User: The target is a sulfate transporter from Mycobacterium: MSSMSTSPTEIGDSHPPPAWENHSARFTAESNSSGVVIIAHGELDASNASQLADYVEHCIAASTAAVVDLSGLEFFGTAGFSALHLINVRCAGAKQRWAVVPSKAVSRLLRICDPDNTLPLVESVAAFRNTDGDDPNPNRLFQLVP

The starting antibody Fv is: VH: DVQLQESGPSLVKPSQTLSLTCSVTGDSGNNDLWSWIRKFPGNRLEYMGYVDTDGDTYYNPSLKSRISITRDTSKNQYYLDLNSVTTEDTATYYCANEGMDYWGQGTLVTVSA VL: DIVLTQSPATLSVTPGNSVSLSCRASQSVAFGVHWYQQKSHESPRLLIKAASTLESGIPSRFSGSGSGTDFTLSINSVETEDFGMYFCQQFESRPFTFGGGTKLEIK

Predicted structure:
Amino acid sequence: MSSMSTSPTEIGDSHPPPAWENHSARFTAESNSSGVVIIAHGELDASNASQLADYVEHCIAASTAAVVDLSGLEFFGTAGFSALHLINVRCAGAKQRWAVVPSKAVSRLLRICDPDNTLPLVESVAAFRNTDGDDPNPNRLFQLVP
Amino acid sequence: DVQLQESGPSLVKPSQTLSLTCSVTGDSGNNDLWSWIRKFPGNRLEYMGYVDTDGDTYYNPSLKSRISITRDTSKNQYYLDLNSVTTEDTATYYCANEGMDYWGQGTLVTVSA
Amino acid sequence: DIVLTQSPATLSVTPGNSVSLSCRASQSVAFGVHWYQQKSHESPRLLIKAASTLESGIPSRFSGSGSGTDFTLSINSVETEDFGMYFCQQFESRPFTFGGGTKLEIK
């Protein structure tokens, strides 16, 4: 049985998980009253993409806005795209507001894998927070209906 | 359209550094990185690495201690240095754009005493 | 590293007949492989992206299919200009490895 710290001294009901790290990637999270920021560095491929999806899911379990900051990724493979797609489906189902800050590597892959721009991208964490109350991508499925 | 051309010596002695230039002309469009690939005798292709417009690089781990890829964006030129070559580095060397839909003509480099 | 295994190594065909070339990956390649043609004394030419997307300017007799670990390049009614080497390449994980190639030659 894996035990997460359940410290009662944290403010609010969200407890960001501890940092996750292996030889090629590191994931961390920061929470505040505006939501959660999940930060990834290194390389994202089949060896670690599912851990990113799980890490994000733990961070967004409460109905809080989330931004996944991938600007520190030096490589982003198709397994990484699959992880982002899974997060997108989960967020759409839960009606949770979220976005991704891409790196150059992420943008290169998304030009190939997401030509219809279905994933909610923003230029920065600050840009995400400036969309006060409006959901920039509340449900991508409605974009298929003219 | 973008055009790429490799240049450099065709013969290099063992233990020396192999140095090649990729010259890019035409409309580079949205290309953000430029790759080096080599083809050994016997038709085996090996991806060597890339450099992007910010100067960030990737090197194949099989070459990491020996390879350097650099650029001069004002000349639109990209450079390959491969240190401490052996006869096993004899190959045709290509540069290619980000999408790998445009390749140079290739340049054969022979490593021989 | 992801290993791409191409078969057969050599395929002899009479022009006008159709052929299929195989590329098998050692691990799943979710969005497929790229296919290249290389004729004697030429550089590689991209034919197919991401398993099945035909490049602009490539004749429609070329097609690609497959998913996961098994990919196929098909040439309907081979023409004499089609003879040469064919390679697949993956972009799933760095380094971006190539298959060993299939030589398509006249029977």

Structures and outcomes here are all computed predictions, with nothing measured. Numbering is sequential along each chain; HC and LC mark antibody residues, and unmarked residues are the target's.

What does LC F31Y do? The phenylalanine, in CDR-L1, rests against T78, F81 and C113.

Model: The modelled interaction gets stronger, and this design becomes the reference for further substitutions. Tyrosine keeps T78 and C113, trades F81 for I112, and adds a backbone hydrogen bond to T78, suggesting that the loop settles differently against this largely nonpolar patch.

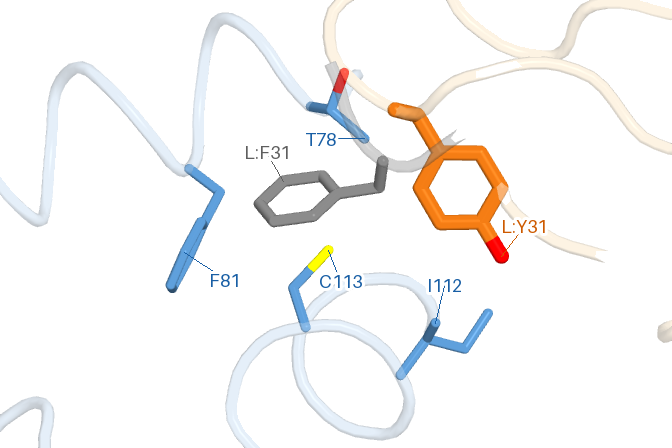
LC F31Y, with the old side chain gray, the new one orange, and target T78, F81, I112 and C113 blue. Here and below, any dashes link polar atoms that lie close in one sampled model; the discussion ignores those that don't recur across predictions.

User: What about HC D54G/LC R94S? The CDR-H2 aspartate pairs with K104, while the CDR-L3 arginine pairs with E43 and lies against F75.

Model: This is predicted to impair binding severely, and no reliable pose emerges. Removing two salt bridges is a plausible cause, but their contributions cannot be separated.

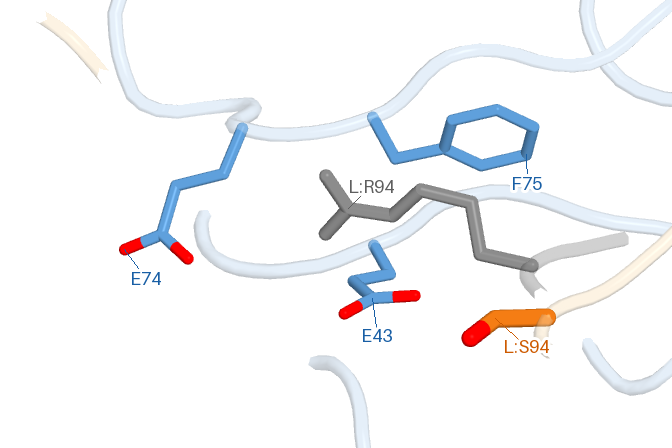
LC R94S, overlaid on the earlier pose, near E43, E74 and F75.

User: And HC Y50E/LC Y31F? HC Y50 only grazes E74, and LC Y31 contacts T78, I112 and C113.

Model: The modelled interaction gets much stronger, making this the reference. HC E50 finds no stable partner, while LC F31 regains F81 and keeps the backbone bond to T78. Elsewhere, HC N30 meets R111, LC A30 meets A79, and LC G32 forms a backbone hydrogen bond to T78. Only HC Y50E now differs from the start, so it accounts for the gain over that sequence, presumably indirectly.

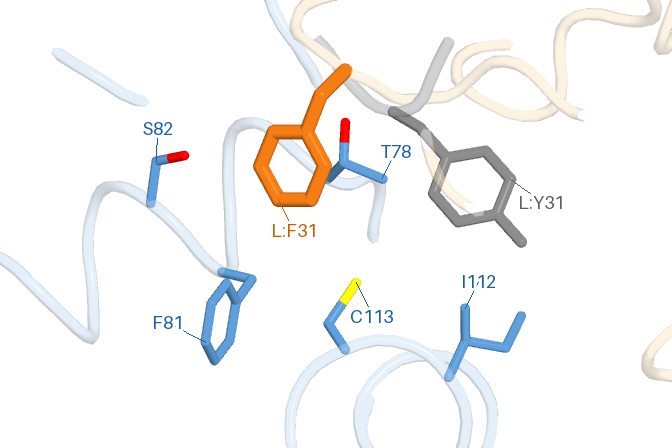
LC Y31F beside T78, F81, I112 and C113.

User: How does LC A30L/G32S fare, changing the residues that now touch A79 and T78?

Model: It is predicted to be highly damaging. Leucine still reaches A79 and serine hydrogen-bonds to T78, but LC F31 loses its backbone bond there. The extra bulk may disturb the close fit of CDR-L1.

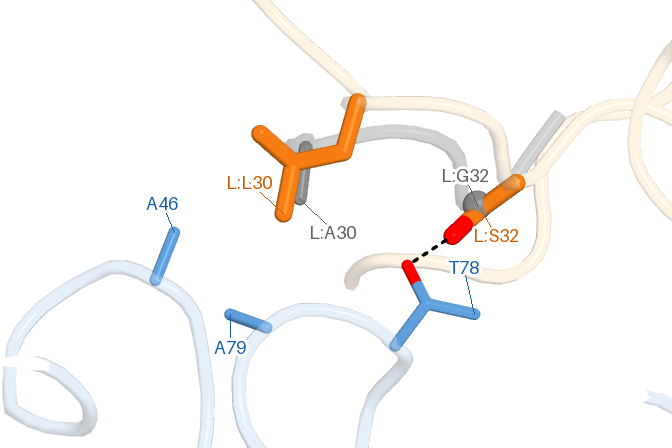
LC A30L/G32S with A46, T78 and A79.

User: HC D101, in CDR-H3, has no consistent target contact. What happens with HC D101S?

Model: The modelled interaction gets much weaker, and the antibody's placement becomes uncertain. Direct contacts don't explain this; the aspartate may help shape its loop.

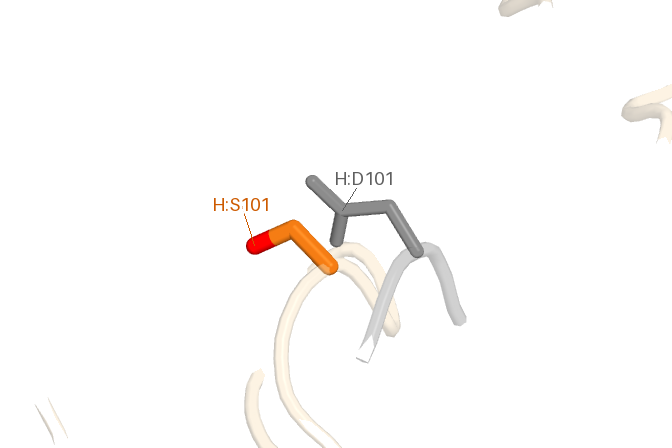
HC D101S, with no target residue close enough to draw.

User: What of HC E50Y/LC A50V? The glutamate lacks a regular partner, and the CDR-L2 alanine just brushes I112.

Model: The pair is predicted to improve binding and becomes the reference. The restored tyrosine only skims R108, whereas valine packs against I112. Its larger, branched side chain probably supplies hydrophobic contact that alanine is too short to make.

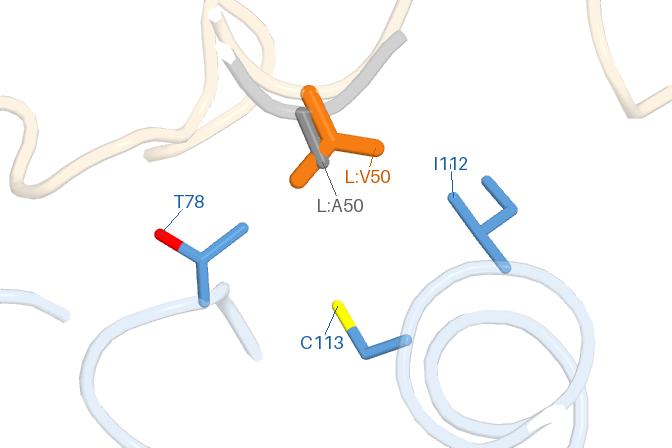
LC A50V near T78, I112 and C113.

User: Does HC Y50F matter, given that tyrosine's marginal contact with R108?

Model: It is predicted to be tolerated, with no real change, so the reference stays. Phenylalanine also hardly reaches R108, and LC F91 loses contact with L109. The hydroxyl appears dispensable.

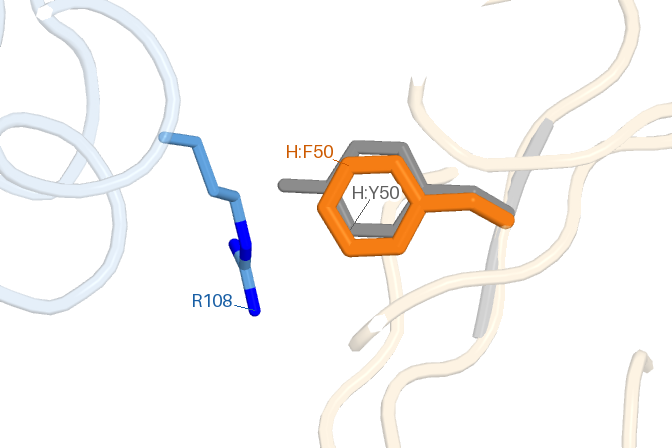
HC Y50F beside R108.

User: How about HC D32E/E98D? HC D32, in CDR-H1, forms a salt bridge with R108; HC E98, in CDR-H3, lies against R108 and pairs with R111.

Model: Predicted binding is strongly impaired. HC E32 keeps its bridge, but HC D98 loses R111 and scarcely meets R108. The LC contacts with I112 and L109 also disappear. Both charges are conserved, so side-chain length likely matters at one or both positions.

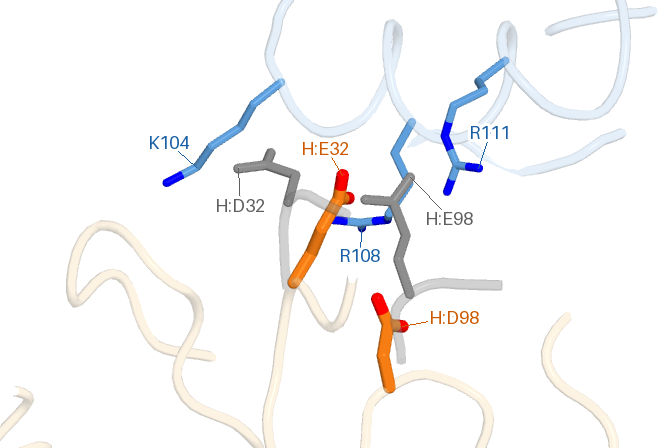
HC D32E/E98D with K104, R108 and R111.

User: HC L33 rests on R108, and HC D56 pairs with K104. What does HC L33I/D56T do?

Model: It greatly weakens the modelled interaction, leaving no dependable pose. Threonine removes a charge facing K104, and isoleucine's branching may fit R108 poorly; either could be responsible.

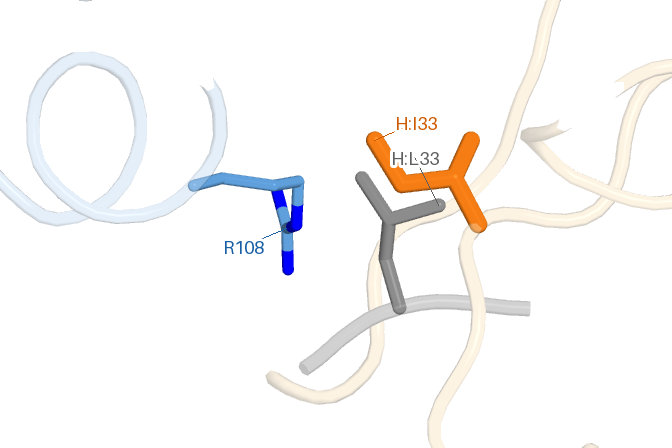
HC L33I next to R108.

User: What about LC G32L alone, at the glycine with a backbone bond to T78?

Model: This is predicted to be very damaging. Leucine touches T78, but the backbone bonds from LC positions 31 and 32 both vanish, LC F91 leaves T78, and LC A30 slides from A79 to T78. Glycine probably lets the loop approach more closely than a bulky residue can.

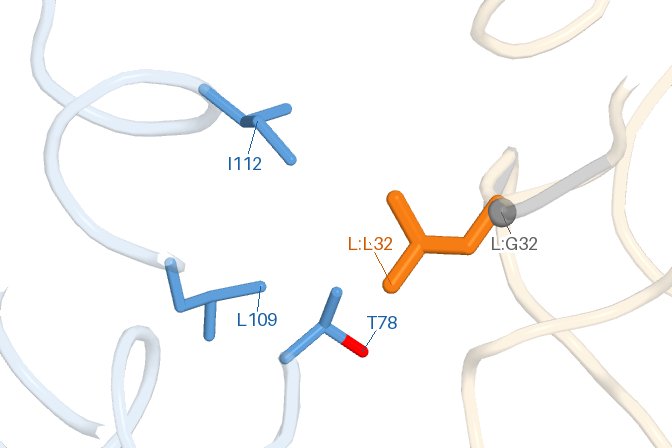
LC G32L near T78, L109 and I112, with the old binder overlaid on the new pose.

User: And HC L33S/LC A30I, where leucine contacts R108 and alanine contacts A79?

Model: The modelled interaction gets far weaker. Serine hardly reaches R108, isoleucine spans A46 and A79, and the pose shifts. LC F31 loses its T78 backbone bond, LC V50 leaves I112, and LC E92 leaves D45. Lost packing on one chain, added bulk on the other, or both may displace the antibody.

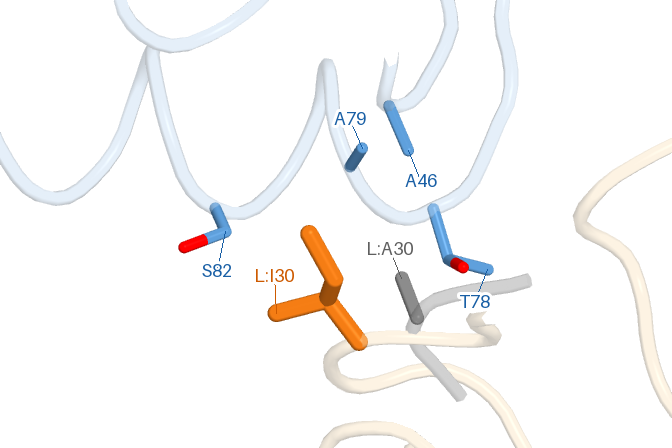
LC A30I among A46, T78, A79 and S82.

User: What follows from LC S28T/G32P? The serine grazes A46, and the glycine bonds to T78.

Model: Binding is predicted to be badly impaired, with no trustworthy pose. Proline restricts the backbone and lacks an amide hydrogen, making it the likelier cause, though this design doesn't isolate it.

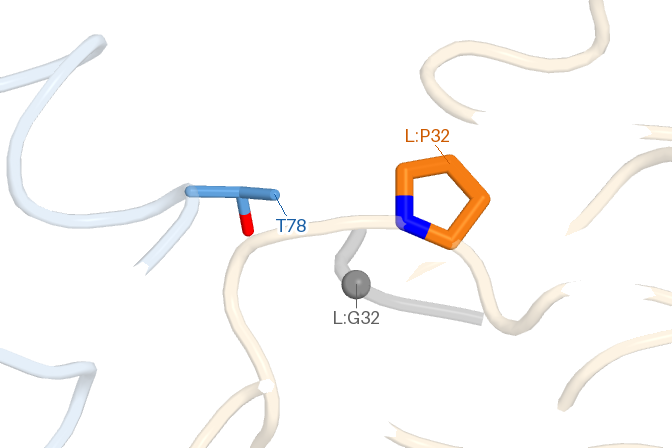
LC G32P, overlaid on the earlier pose, beside T78.

User: How does HC D32L/LC S93D compare? The aspartate pairs with R108, and the CDR-L3 serine hydrogen-bonds to D45.

Model: It is predicted to be severely damaging, and the complex has no well-defined arrangement. Leucine cannot form the salt bridge, and the new aspartate may repel D45.

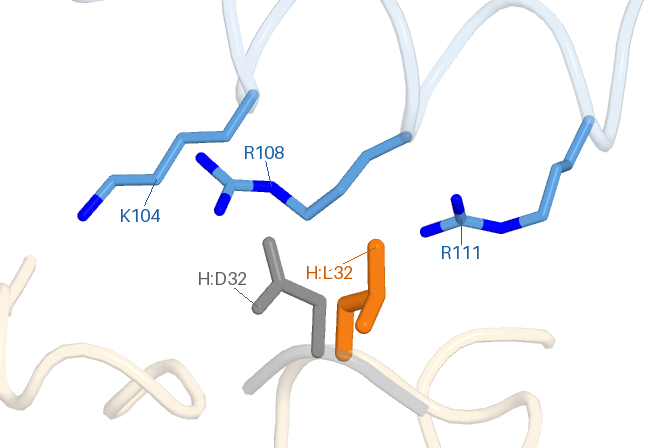
HC D32L with K104, R108 and R111.

User: What about HC D54K/LC F31N? The aspartate pairs with K104; the phenylalanine touches T78 and F81 and has a backbone bond to T78.

Model: The modelled interaction is essentially unchanged, and the reference is kept. Lysine makes only glancing contact with K104. Asparagine loses the ring's packing but preserves the backbone bond, while LC F91 leaves L109. Perhaps HC D52 and HC D56 suffice for K104, and the backbone matters more than the ring at LC position 31.

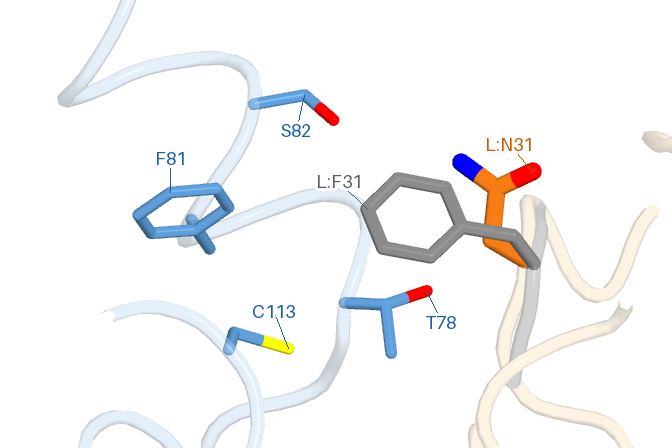
LC F31N near T78, F81, S82 and C113.

User: LC A30 sits against A79, and LC V50 against I112. What does LC A30F/V50A give?

Model: The modelled interaction gets weaker. Phenylalanine covers A46, A79 and S82, and LC V29 gains a backbone bond to T78. However, alanine scarcely reaches I112, and LC E92 and LC S93 both lose D45. These losses apparently outweigh the added contacts.

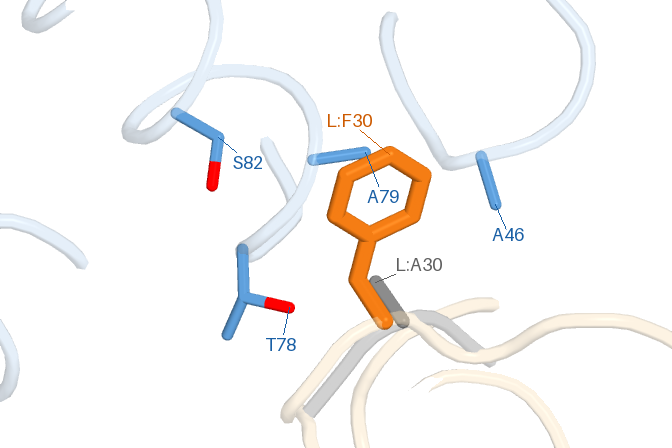
LC A30F with A46, T78, A79 and S82.

User: And HC D32N/LC G32Q, at the salt bridge to R108 and the backbone bond to T78?

Model: Together they are predicted to impair binding greatly. Neutral asparagine only brushes R108, which HC E98 also stops packing against. Glutamine touches T78, but both CDR-L1 backbone bonds and the LC A30 contact with A79 are gone. Lost charge and crowding may each contribute.

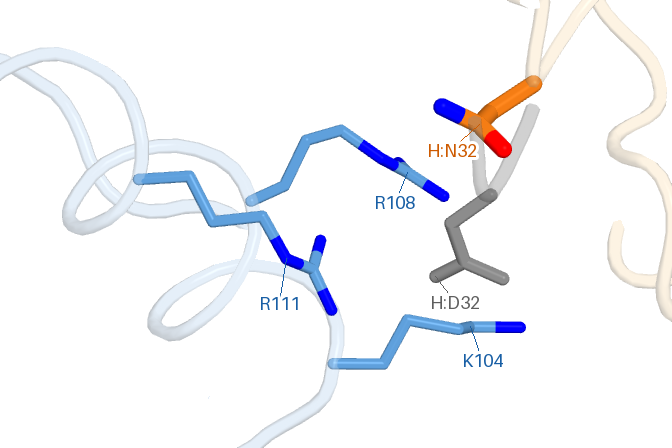
HC D32N near K104, R108 and R111.

User: What happens with HC L33F/E98L? Both old residues lie against R108, and the glutamate pairs with R111.

Model: A much weaker modelled interaction results. Both replacements still contact R108, but the R111 bridge goes, along with the HC D52 bridge to R108 and the LC V50 contact with I112. Nonpolar packing seems a poor replacement for charge pairing here.

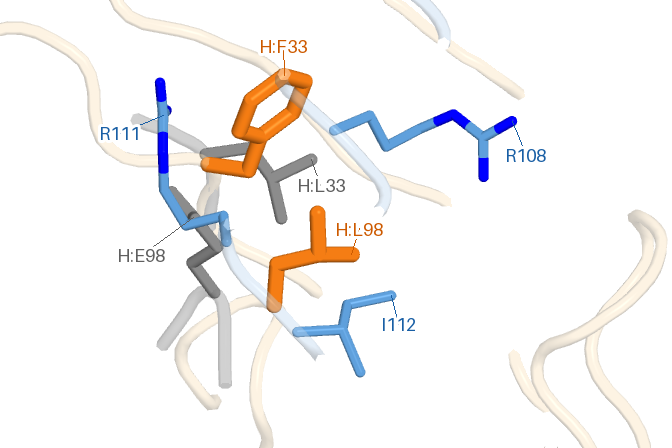
HC L33F/E98L near R108, R111 and I112, with the old binder overlaid on the new pose.

User: Which design is best overall?

Model: The reference established by HC E50Y/LC A50V: VH: DVQLQESGPSLVKPSQTLSLTCSVTGDSGNNDLWSWIRKFPGNRLEYMGYVDTDGDTYYNPSLKSRISITRDTSKNQYYLDLNSVTTEDTATYYCANEGMDYWGQGTLVTVSA VL: DIVLTQSPATLSVTPGNSVSLSCRASQSVAFGVHWYQQKSHESPRLLIKVASTLESGIPSRFSGSGSGTDFTLSINSVETEDFGMYFCQQFESRPFTFGGGTKLEIK

Its interface is confidently modelled, and its predicted binding is much stronger than at the start. Because LC F31Y and HC Y50E are both reverted, LC A50V alone accounts for that difference.

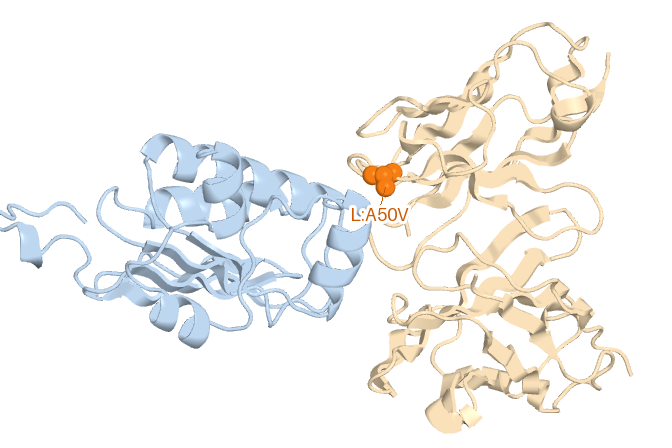
The final complex, with the target pale blue, the binder pale orange and the changed side chain, LC V50, as orange spheres.

User: What does this target want from a binder?

Model: The predictions favor acidic residues facing its basic helix: HC D32 at R108, HC E98 at R111, HC D52 at K104 and R108, and HC D56 at K104, with HC D54 apparently less essential. They favor hydrophobic packing from HC L33 on R108, LC V50 on I112, LC F91 on T78 and L109, and LC F96 on F75.

Around T78, they favor a small LC A30 and glycine at LC position 32, preserving the backbone hydrogen bonds, while LC position 31 is more permissive. CDR-L3 adds polar partners: LC E92 for A46, T78 and A79, LC S93 for D45, and LC R94 for E43.

They disfavor bulk at LC position 32 and serine in place of HC D101. Less certainly, since the evidence comes from paired substitutions, they disfavor resizing or neutralizing HC D32 and HC E98, replacing HC L33 or LC R94, and putting an acid at LC position 93.